Designing a minibinder against a tautomerase family protein

The target is a tautomerase family protein from Micrococcales.

Target sequence: MPHIRVDLHESHRPRMAEISSALHASLVEGLVMPDDDLFQIFTLHAEGELVFSPTFPEAERDDIIYIQVLASHGYTPELKQQMYAAMVKNMAAIGIRQDTLLVSIVEIDGANNWHSPAKPVAA

Starting binder sequence: NSSYYNYYYLYEYEYKYLKRMNEKLLKLAIKKGASKKLIKSIKEKGESLFEEMEEVMENSGVSDNDELYQRFRQLTTQFYRNLAEALAELAAQ

Computed backbone of the complex, before any changes:
């Protein structure tokens, strides 16, 4: 049910497959999400389009990756913390520092999260 | 009657999705060497909850019922609580 929006600098374009896999693994591990529930939106930005503090709150970042997880309401704080920890771990494994990540969970009512119907029945 | 079918497919989608999550939880518990008591608890709590969801789905085709929708949301919330509790027990073993 979750899907993610990711806003990141265009310099990441050559490694998009790695980032996609790391983030997907983080939802699978952290939220016990089914492996085949893969829905991601990447928006690549030119220099100057991503505005961020280099230091807030206790960082030394020269880059930012904004990650927005749109999920059905009901995930507990414990599950959310598990997902954040998985993101830190999996992104670090591909060389992306934890202090470049900004993650938000946007919770929606299940009635507002309608997935496409099943495939058509053949005529 | 056509609006009832939209709610049925919503319930059916979430029901199937939560069943897949519970299956994944069971596989994880087995892989991590969870006690037989914990594995049984995950199965029984899941089965009980999914049976109640099935009852909601069976009644959704009759009328648009706000009570059925609220009941389904409560069952979904309970599933996520059960999931978190099982994961906490796995971490504590």
């Amino acid at each position: 049910m979750p899907h993610i929006r990711v806003d990141l600098h265009e310099s990441h374009r050559p490694r998009m497959a790695e980032i996609s896999s790391a983030l997907h693994a983080s939802l699978v591990e952290g939220l016990v999400m089914p492996d085949d529930d893969l829905f991601q939106i990447f928006t690549l930005h030119a220099e100057g389009e991503l505005v961020f503090s280099p230091t807030f709150p206790e960082a030394e970042r020269d880059d930012i990756i904004y990650i927005q997880v749109l999920a059905s309401h009901g995930y507990t704080p414990e599950l959310k913390q598990q997902m954040y920890a998985a993101m830190v771990k999996n992104m670090a494994a591909i060389g992306i520092r934890q202090d470049t990540l900004l993650v938000s969970i946007v919770e929606i009512d299940g009635a507002n999260n309608w997935h496409s119907p099943a495939k058509p029945v053949a005529a | 009657n056509s609006s009832y079918y939209n709610y049925y497919y919503l319930y059916e989608y979430e029901y199937k999705y939560l069943k897949r999550m519970n299956e994944k939880l069971l596989k994880l518990a087995i892989k991590k060497g969870a006690s037989k008591k914990l594995i049984k608890s995950i199965k029984e709590k899941g089965e009980s909850l999914f049976e109640e969801m099935e009852e909601v789905m069976e009644n959704s085709g009759v009328s648009d019922n706000d009570e059925l929708y609220q009941r389904f949301r409560q069952l979904t919330t309970q599933f996520y609580r059960n999931l978190a509790e099982a994961l906490a027990e796995l971490a504590a073993q």

All structures and binding outcomes here are computer predictions rather than measurements.

After the swap Y80M, is the binder predicted to attach to the target better than before?

Result: Yes, it is predicted to attach better. In the binder's third helix, Tyr80 rests against the target's Gly74 and Tyr75. Methionine keeps both contacts and also reaches Leu79, suggesting that a flexible, nonpolar chain fits this patch better than a rigid ring. The gain comes despite the binder's Met21 losing touch with the target's Pro34. Y80M is carried forward.

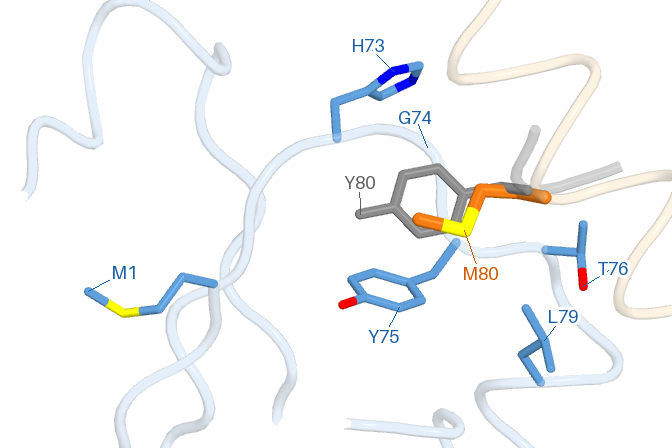
Y80M beside the target's Gly74, Tyr75 and Leu79, with the old side chain gray, the new one orange and target residues blue. Here and below, any dashes link polar atoms that lie close in one sampled model; the text follows the consensus of the predictions, so the two can differ.

Assume Y69K is introduced. Is binding predicted to drop?

Result: Yes, it is predicted to drop. Tyr69, in the binder's third helix, lies against the target's Asp109 and Ala111, hydrogen bonding to the former and to the backbone of the latter. Lysine still touches Asp109 but makes neither bond, so an opposite charge appears to be a poor substitute. Tyrosine stays.

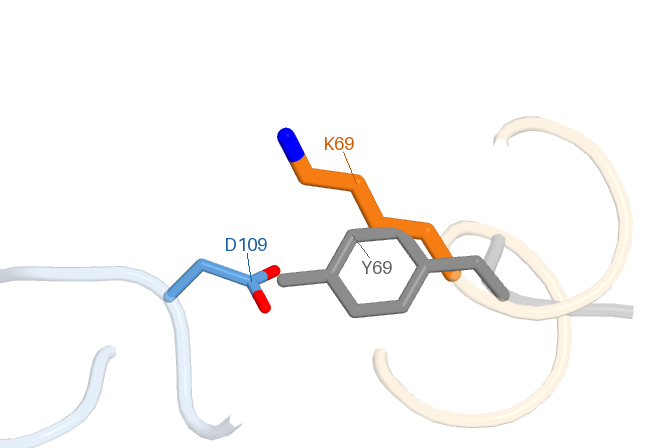
Y69K near the target's Asp109, with the old binder laid onto the new pose.

Is Y13Q predicted to give a better, worse or equivalent binder?

Result: A worse binder is predicted. From the binder's first helix, Tyr13 touches the target's Met1 and His115. Glutamine retains only His115, probably because its smaller, polar side chain cannot cover the methionine as a ring does. The swap is discarded.

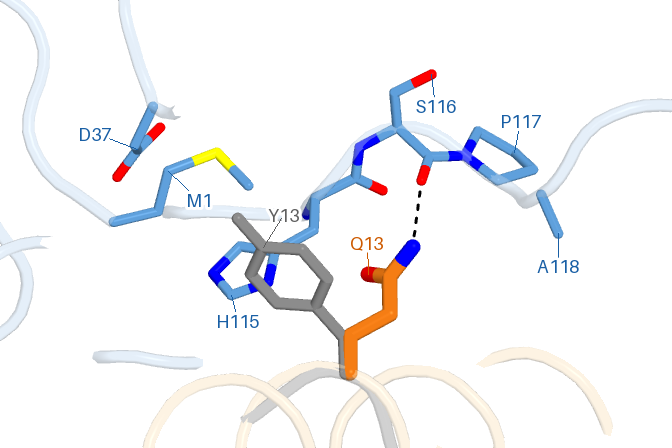
Y13Q with the target's Met1, His115 and nearby residues.

Would you expect R81P to destabilise the binder–target complex?

Result: Yes, the complex is likely destabilised. Arg81, in the binder's third helix, only grazes the target's Thr76. Proline makes fuller contact there, but it lacks the backbone NH that a helix needs and may distort this one. Elsewhere, the binder's Tyr69 stops packing against the target's Asp109, while its Tyr9 gains a hydrogen bond to the target's Ser116 backbone. Arginine stays.

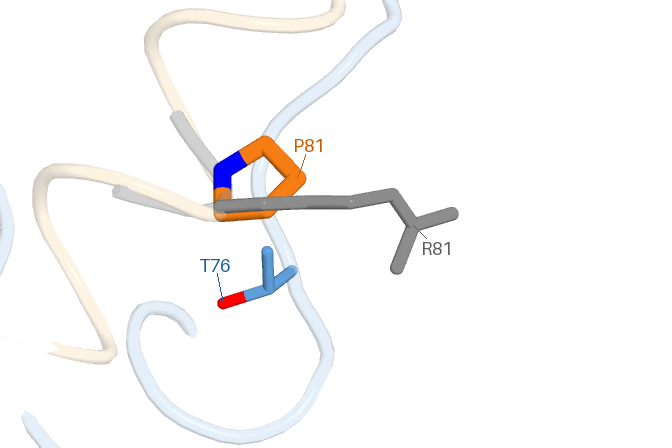
R81P beside the target's Thr76.

Does the modelled binder attach better after R20E?

Result: No, it is predicted to attach about as before. Arg20, in the binder's first helix, leans on the target's Pro34 and forms a salt bridge with Asp36. Glutamate keeps the proline contact but puts a negative charge near the aspartate. The contacts do not explain why this costs so little, and the swap is not kept.

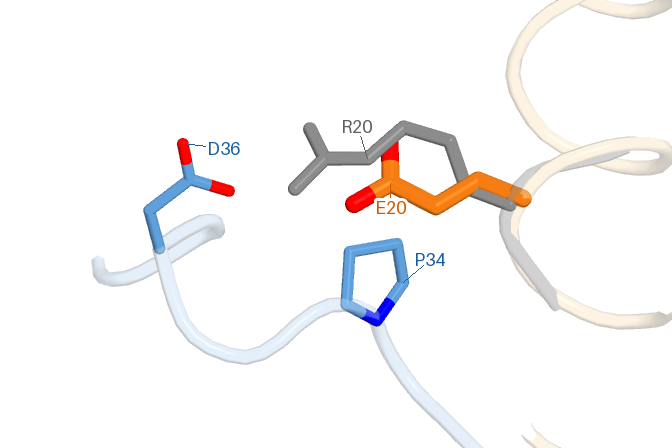
R20E with the target's Pro34 and Asp36.

With L25Y in place, is binding predicted to fall?

Result: Yes, it is predicted to fall. Leucine and tyrosine at this site in the binder's first helix both just brush the target's Val32. The contacts leave the loss unexplained, though the larger ring may sit poorly within the binder itself. Leucine stays.

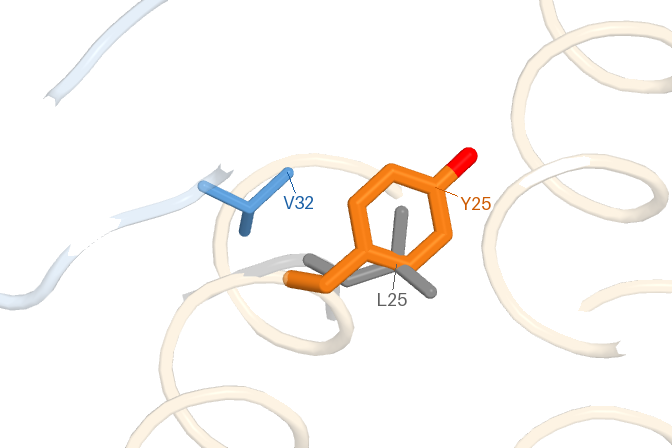
L25Y near the target's Val32.

Evaluate A84T: is the predicted binder better, worse or equivalent?

Result: It is predicted to be better. Ala84, in the binder's third helix, simply rests on the target's Thr76. Threonine brings a hydroxyl that hydrogen bonds to that residue, and it also touches Glu78. A small polar side chain seems well matched to these polar neighbours. A84T joins Y80M in the best design so far.

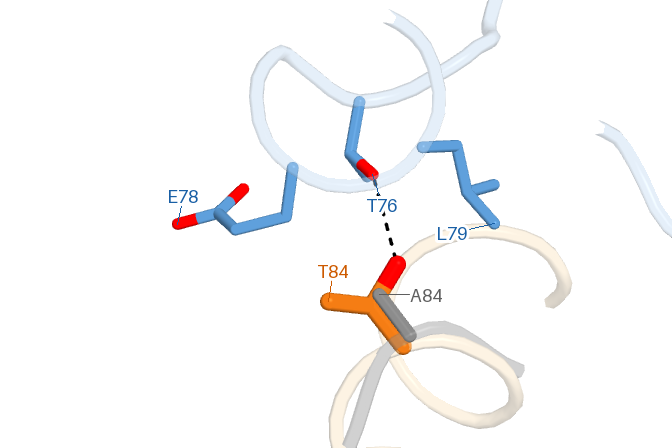
A84T with the target's Thr76, Glu78 and Leu79.

Would you expect K24A to make the complex less stable?

Result: Yes, the complex is likely less stable. Lys24, in the binder's first helix, runs along the target's Val32, Met33 and Pro34 and forms a salt bridge with Asp35. Alanine hardly reaches this loop, and the binder's Tyr69 also loses its bond to the target's Ala111 backbone. Lysine's length and charge may both matter, but this swap cannot separate them. It is discarded.

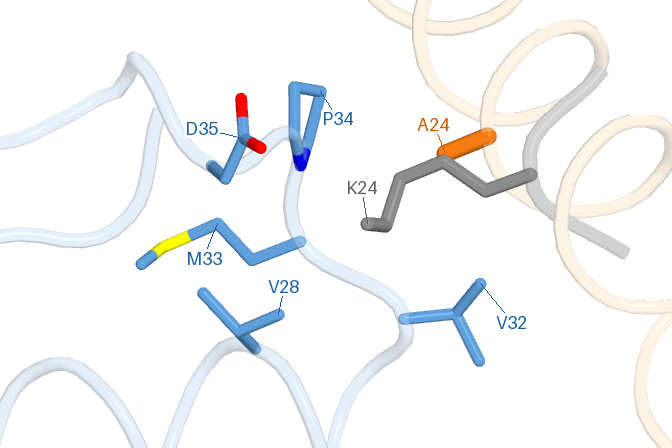
K24A beside the target's Val32, Met33, Pro34 and Asp35.

After Y17H, is the binder predicted to hold the target more tightly?

Result: No, it is predicted to hold far less well. Tyr17, in the binder's first helix, nestles against the target's Met1, Pro34 and Asp37, hydrogen bonding to Asp37 and the Met1 backbone. Histidine keeps the Asp37 bond but loses the packing there and the backbone bond. The binder's Tyr69 also loses its bond to the target's Ala111. The shorter ring probably fills the site poorly, and new contacts from the binder's Glu14 and Met21 do not compensate. Tyrosine stays.

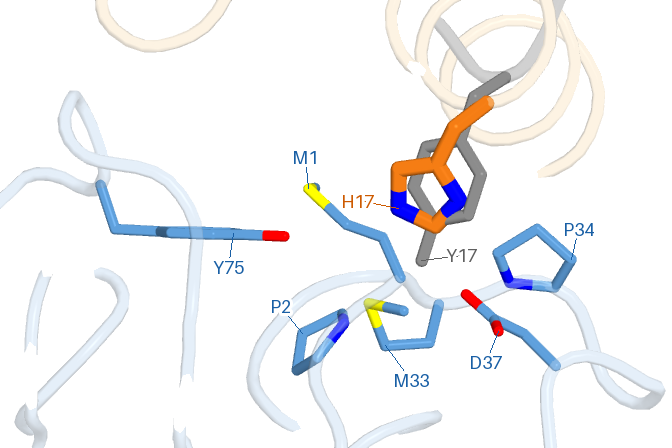
Y17H among the target's Met1, Pro34 and Asp37.

Suppose L83F is introduced. Is binding predicted to weaken?

Result: Yes, it is predicted to weaken greatly. Leu83, in the binder's third helix, sits against the target's Val32 and Leu79. With phenylalanine, the prediction finds no reliable arrangement of the complex, so its contacts cannot be interpreted. The ring may be too bulky for this nonpolar spot. Leucine stays.

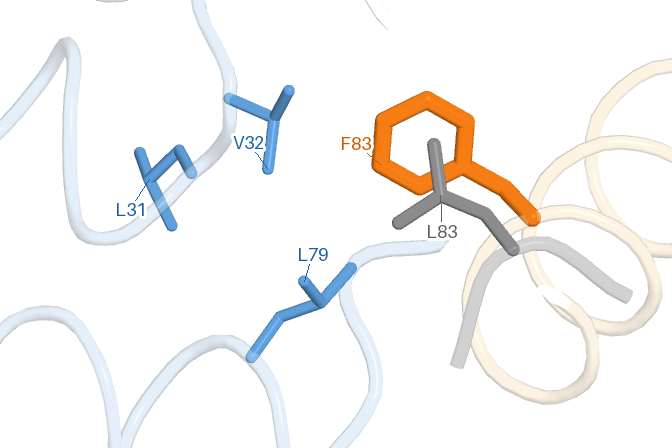
L83F with the target's Leu31, Val32 and Leu79.

How does R81T rate in the prediction: better, worse or equivalent?

Result: The predicted binder is equivalent. Like arginine, threonine at binder position 81 only skims the target's Thr76. Length and charge seem unimportant here, which supports a backbone explanation for the loss with proline. The swap is not adopted.

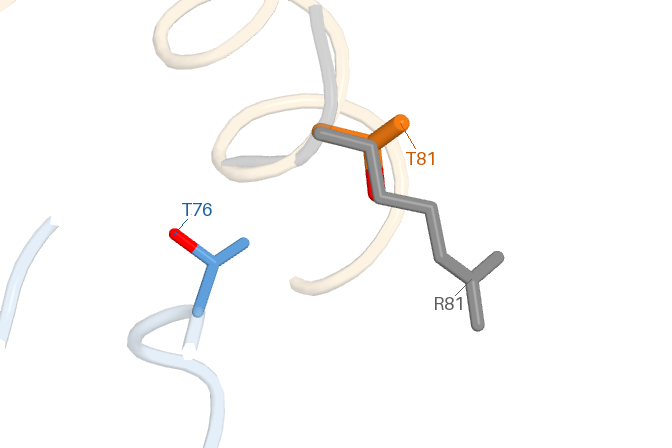
R81T beside the target's Thr76.

Would you expect L10E to destabilise the complex?

Result: No, its stability likely stays the same. Leu10, in the binder's first helix, touches the target's Gly110 and Ala111, whereas glutamate rests on Trp114. Meanwhile, the binder's Arg73 exchanges a salt bridge with the target's Asp109 for a hydrogen bond to the target's His73 backbone. These trades may cancel out. Leucine stays.

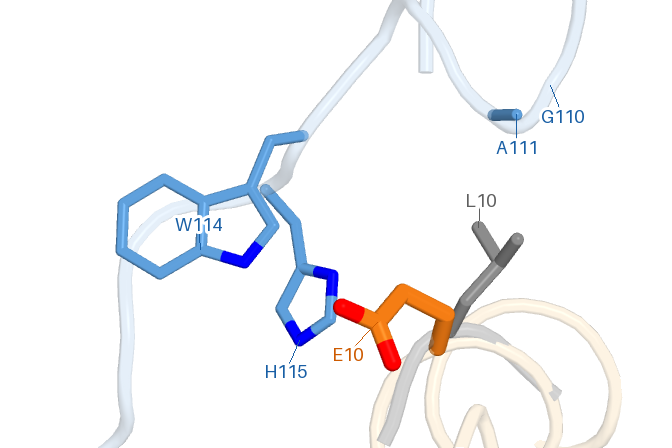
L10E with the target's Gly110, Ala111, Trp114 and His115.

Is the binder predicted to attach better after L28R?

Result: Yes, it is predicted to attach better. Leu28, in the binder's first helix, makes no lasting contact with the target. Arginine reaches across and hydrogen bonds to the backbone of the target's Val28 and Glu29. Its long chain ends in several hydrogen bond donors that suit backbone carbonyls, which probably explains the gain. L28R is carried forward with Y80M and A84T.

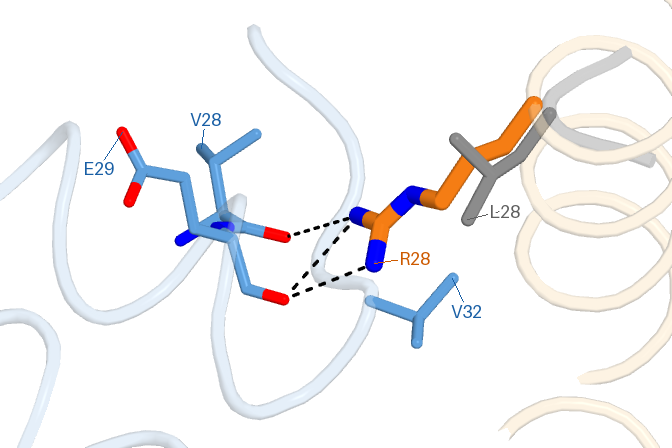
L28R with the target's Val28, Glu29 and Val32.

Assume R81K is introduced. Is binding predicted to drop?

Result: No, it is predicted to stay level. Lysine preserves the charge at binder position 81 and the same glancing contact with the target's Thr76. Again this side chain appears to contribute little, and the swap is not kept.

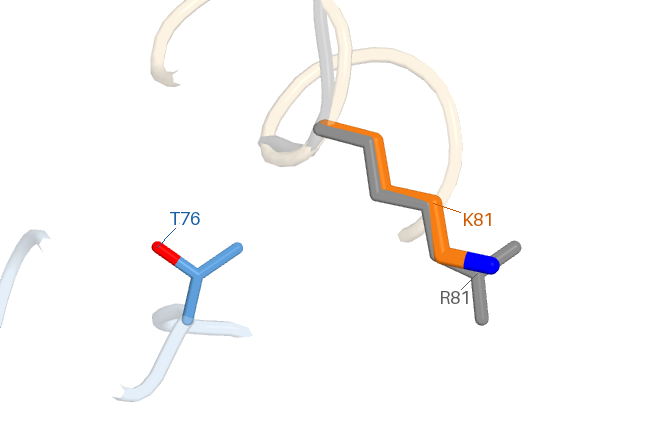
R81K beside the target's Thr76.

Is Y69R expected to make a better, worse or equivalent binder?

Result: A worse binder is expected. Arginine gives up all of Tyr69's contacts with the target's Asp109 and Ala111 and merely brushes Asn112. The binder's Tyr11 and Glu14 pick up contacts, while its Leu10 and Lys24 each lose one. As with lysine, a flexible positive chain seems unable to replace a ring that positions a hydroxyl for hydrogen bonding. Tyrosine stays.

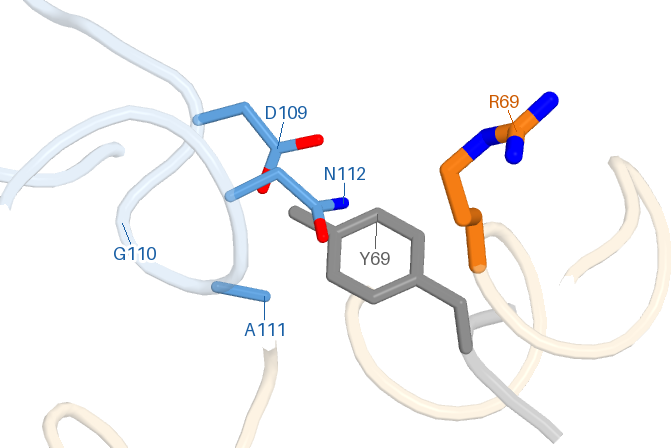
Y69R with the target's Asp109, Gly110, Ala111 and Asn112.

Would you expect E14A to loosen the complex?

Result: No, the complex is likely about as stable as before. Glu14, in the binder's first helix, has only a faint contact with the target's Ser72, and alanine has no consistent contact. There is apparently little to lose, but the best design so far remains unchanged.

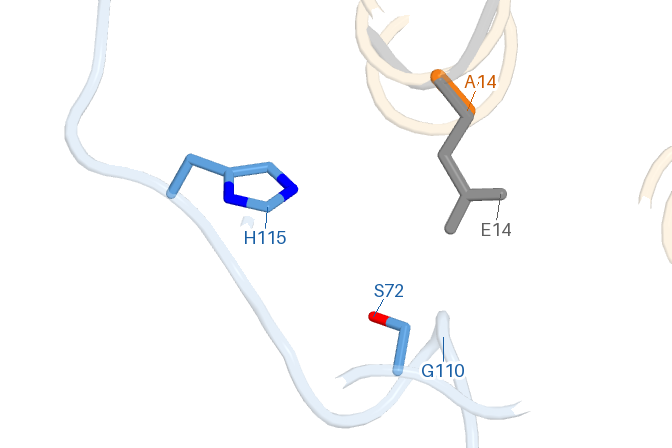
E14A with the target's Ser72, Gly110 and His115.

Does Y13G improve the predicted attachment?

Result: No, the binder is predicted to attach less well. Glycine removes the binder ring that covers the target's Met1 and leaves only a slight touch on His115. The binder's Lys24 also slips off the target's Pro34. Glycine may loosen the helix, but the loss it shares with glutamine is the Met1 contact, making that the likelier common cause. Tyrosine stays.

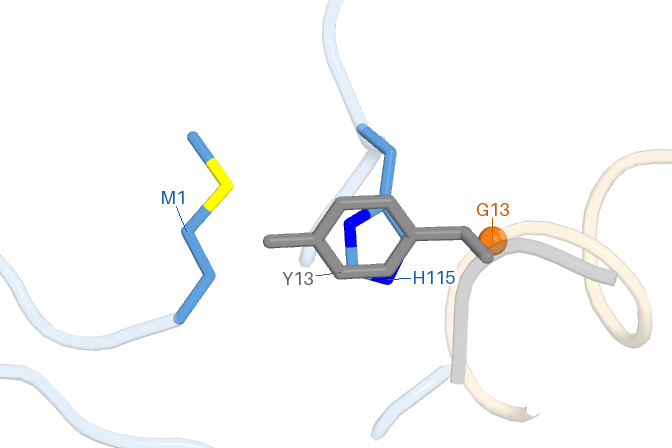
Y13G with the target's Met1 and His115.

If Y5E is introduced, is binding predicted to decline?

Result: No, it is predicted to stay level. Tyr5, in a loop near the start of the binder, scarcely meets the target's Trp114, and glutamate makes no persistent contact. This position seems peripheral, and the swap is not adopted.

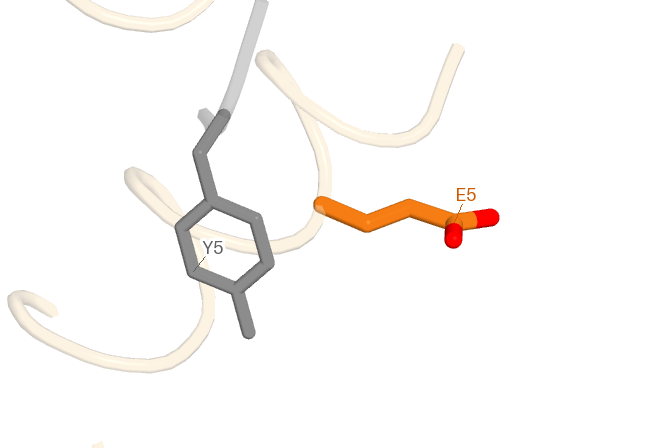
Y5E with the old binder laid onto the new pose and no target residue close enough to draw.

Evaluate Y17H now that L28R is present: is the predicted binder better, worse or equivalent?

Result: It is predicted to be far worse. Histidine again keeps the hydrogen bond to the target's Asp37 but no longer packs against it. The binder's Met21 gains contact with the target's Tyr75, while its Lys24 loses the target's Pro34. Here Tyr17 has no bond to the Met1 backbone to lose, so tyrosine's size and fit are the more plausible explanation for both candidates. Tyrosine stays.

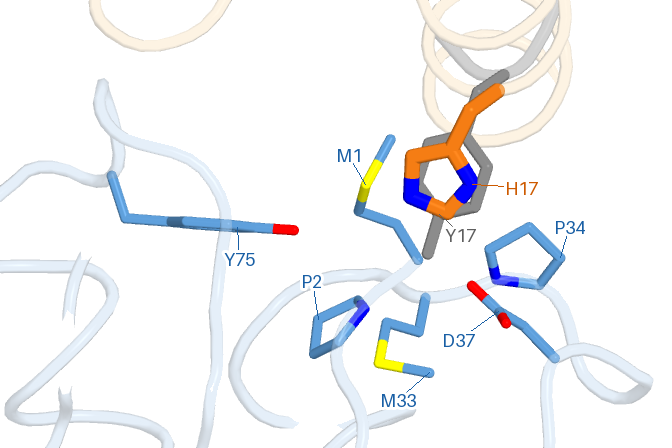
Y17H in the binder carrying L28R, with the target's Met1, Pro34 and Asp37.

The best design overall is L28R + Y80M + A84T. It is predicted to bind far better than the starting design, and its interface is modelled with confidence.

Final binder sequence: NSSYYNYYYLYEYEYKYLKRMNEKLLKRAIKKGASKKLIKSIKEKGESLFEEMEEVMENSGVSDNDELYQRFRQLTTQFMRNLTEALAELAAQ

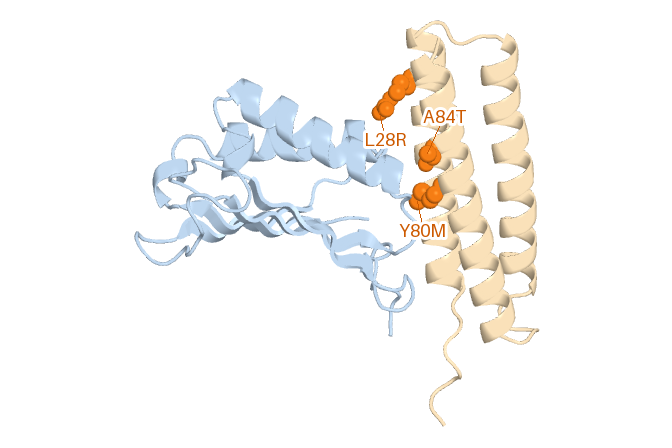
The final complex, with the target pale blue, the binder pale orange and the side chains changed from the start as orange spheres.

Along the binder's first helix, the predictions favor tyrosine at 13 to cover the target's Met1, and especially at 17 to fit among Met1, Pro34 and Asp37. They also favor long, positive side chains further along: Lys24 to follow the target's loop and pair with Asp35, and Arg28 to reach the backbone of Val28 and Glu29.

Along the binder's third helix, they favor Tyr69 for hydrogen bonds to the target's Asp109 and Ala111, flexible Met80 against Gly74, Tyr75 and Leu79, moderately sized Leu83 against Val32 and Leu79, and small, polar Thr84 to bond with Thr76.

The predictions argue against shrinking the binder's Tyr13, Tyr17 or Lys24, replacing Tyr69 with a positive residue, putting the tested aromatic rings at 25 or 83, or placing proline at 81. Binder positions 5, 10, 14 and 20 tolerate the swaps tried, as does 81 apart from proline, but none of those swaps improves predicted binding.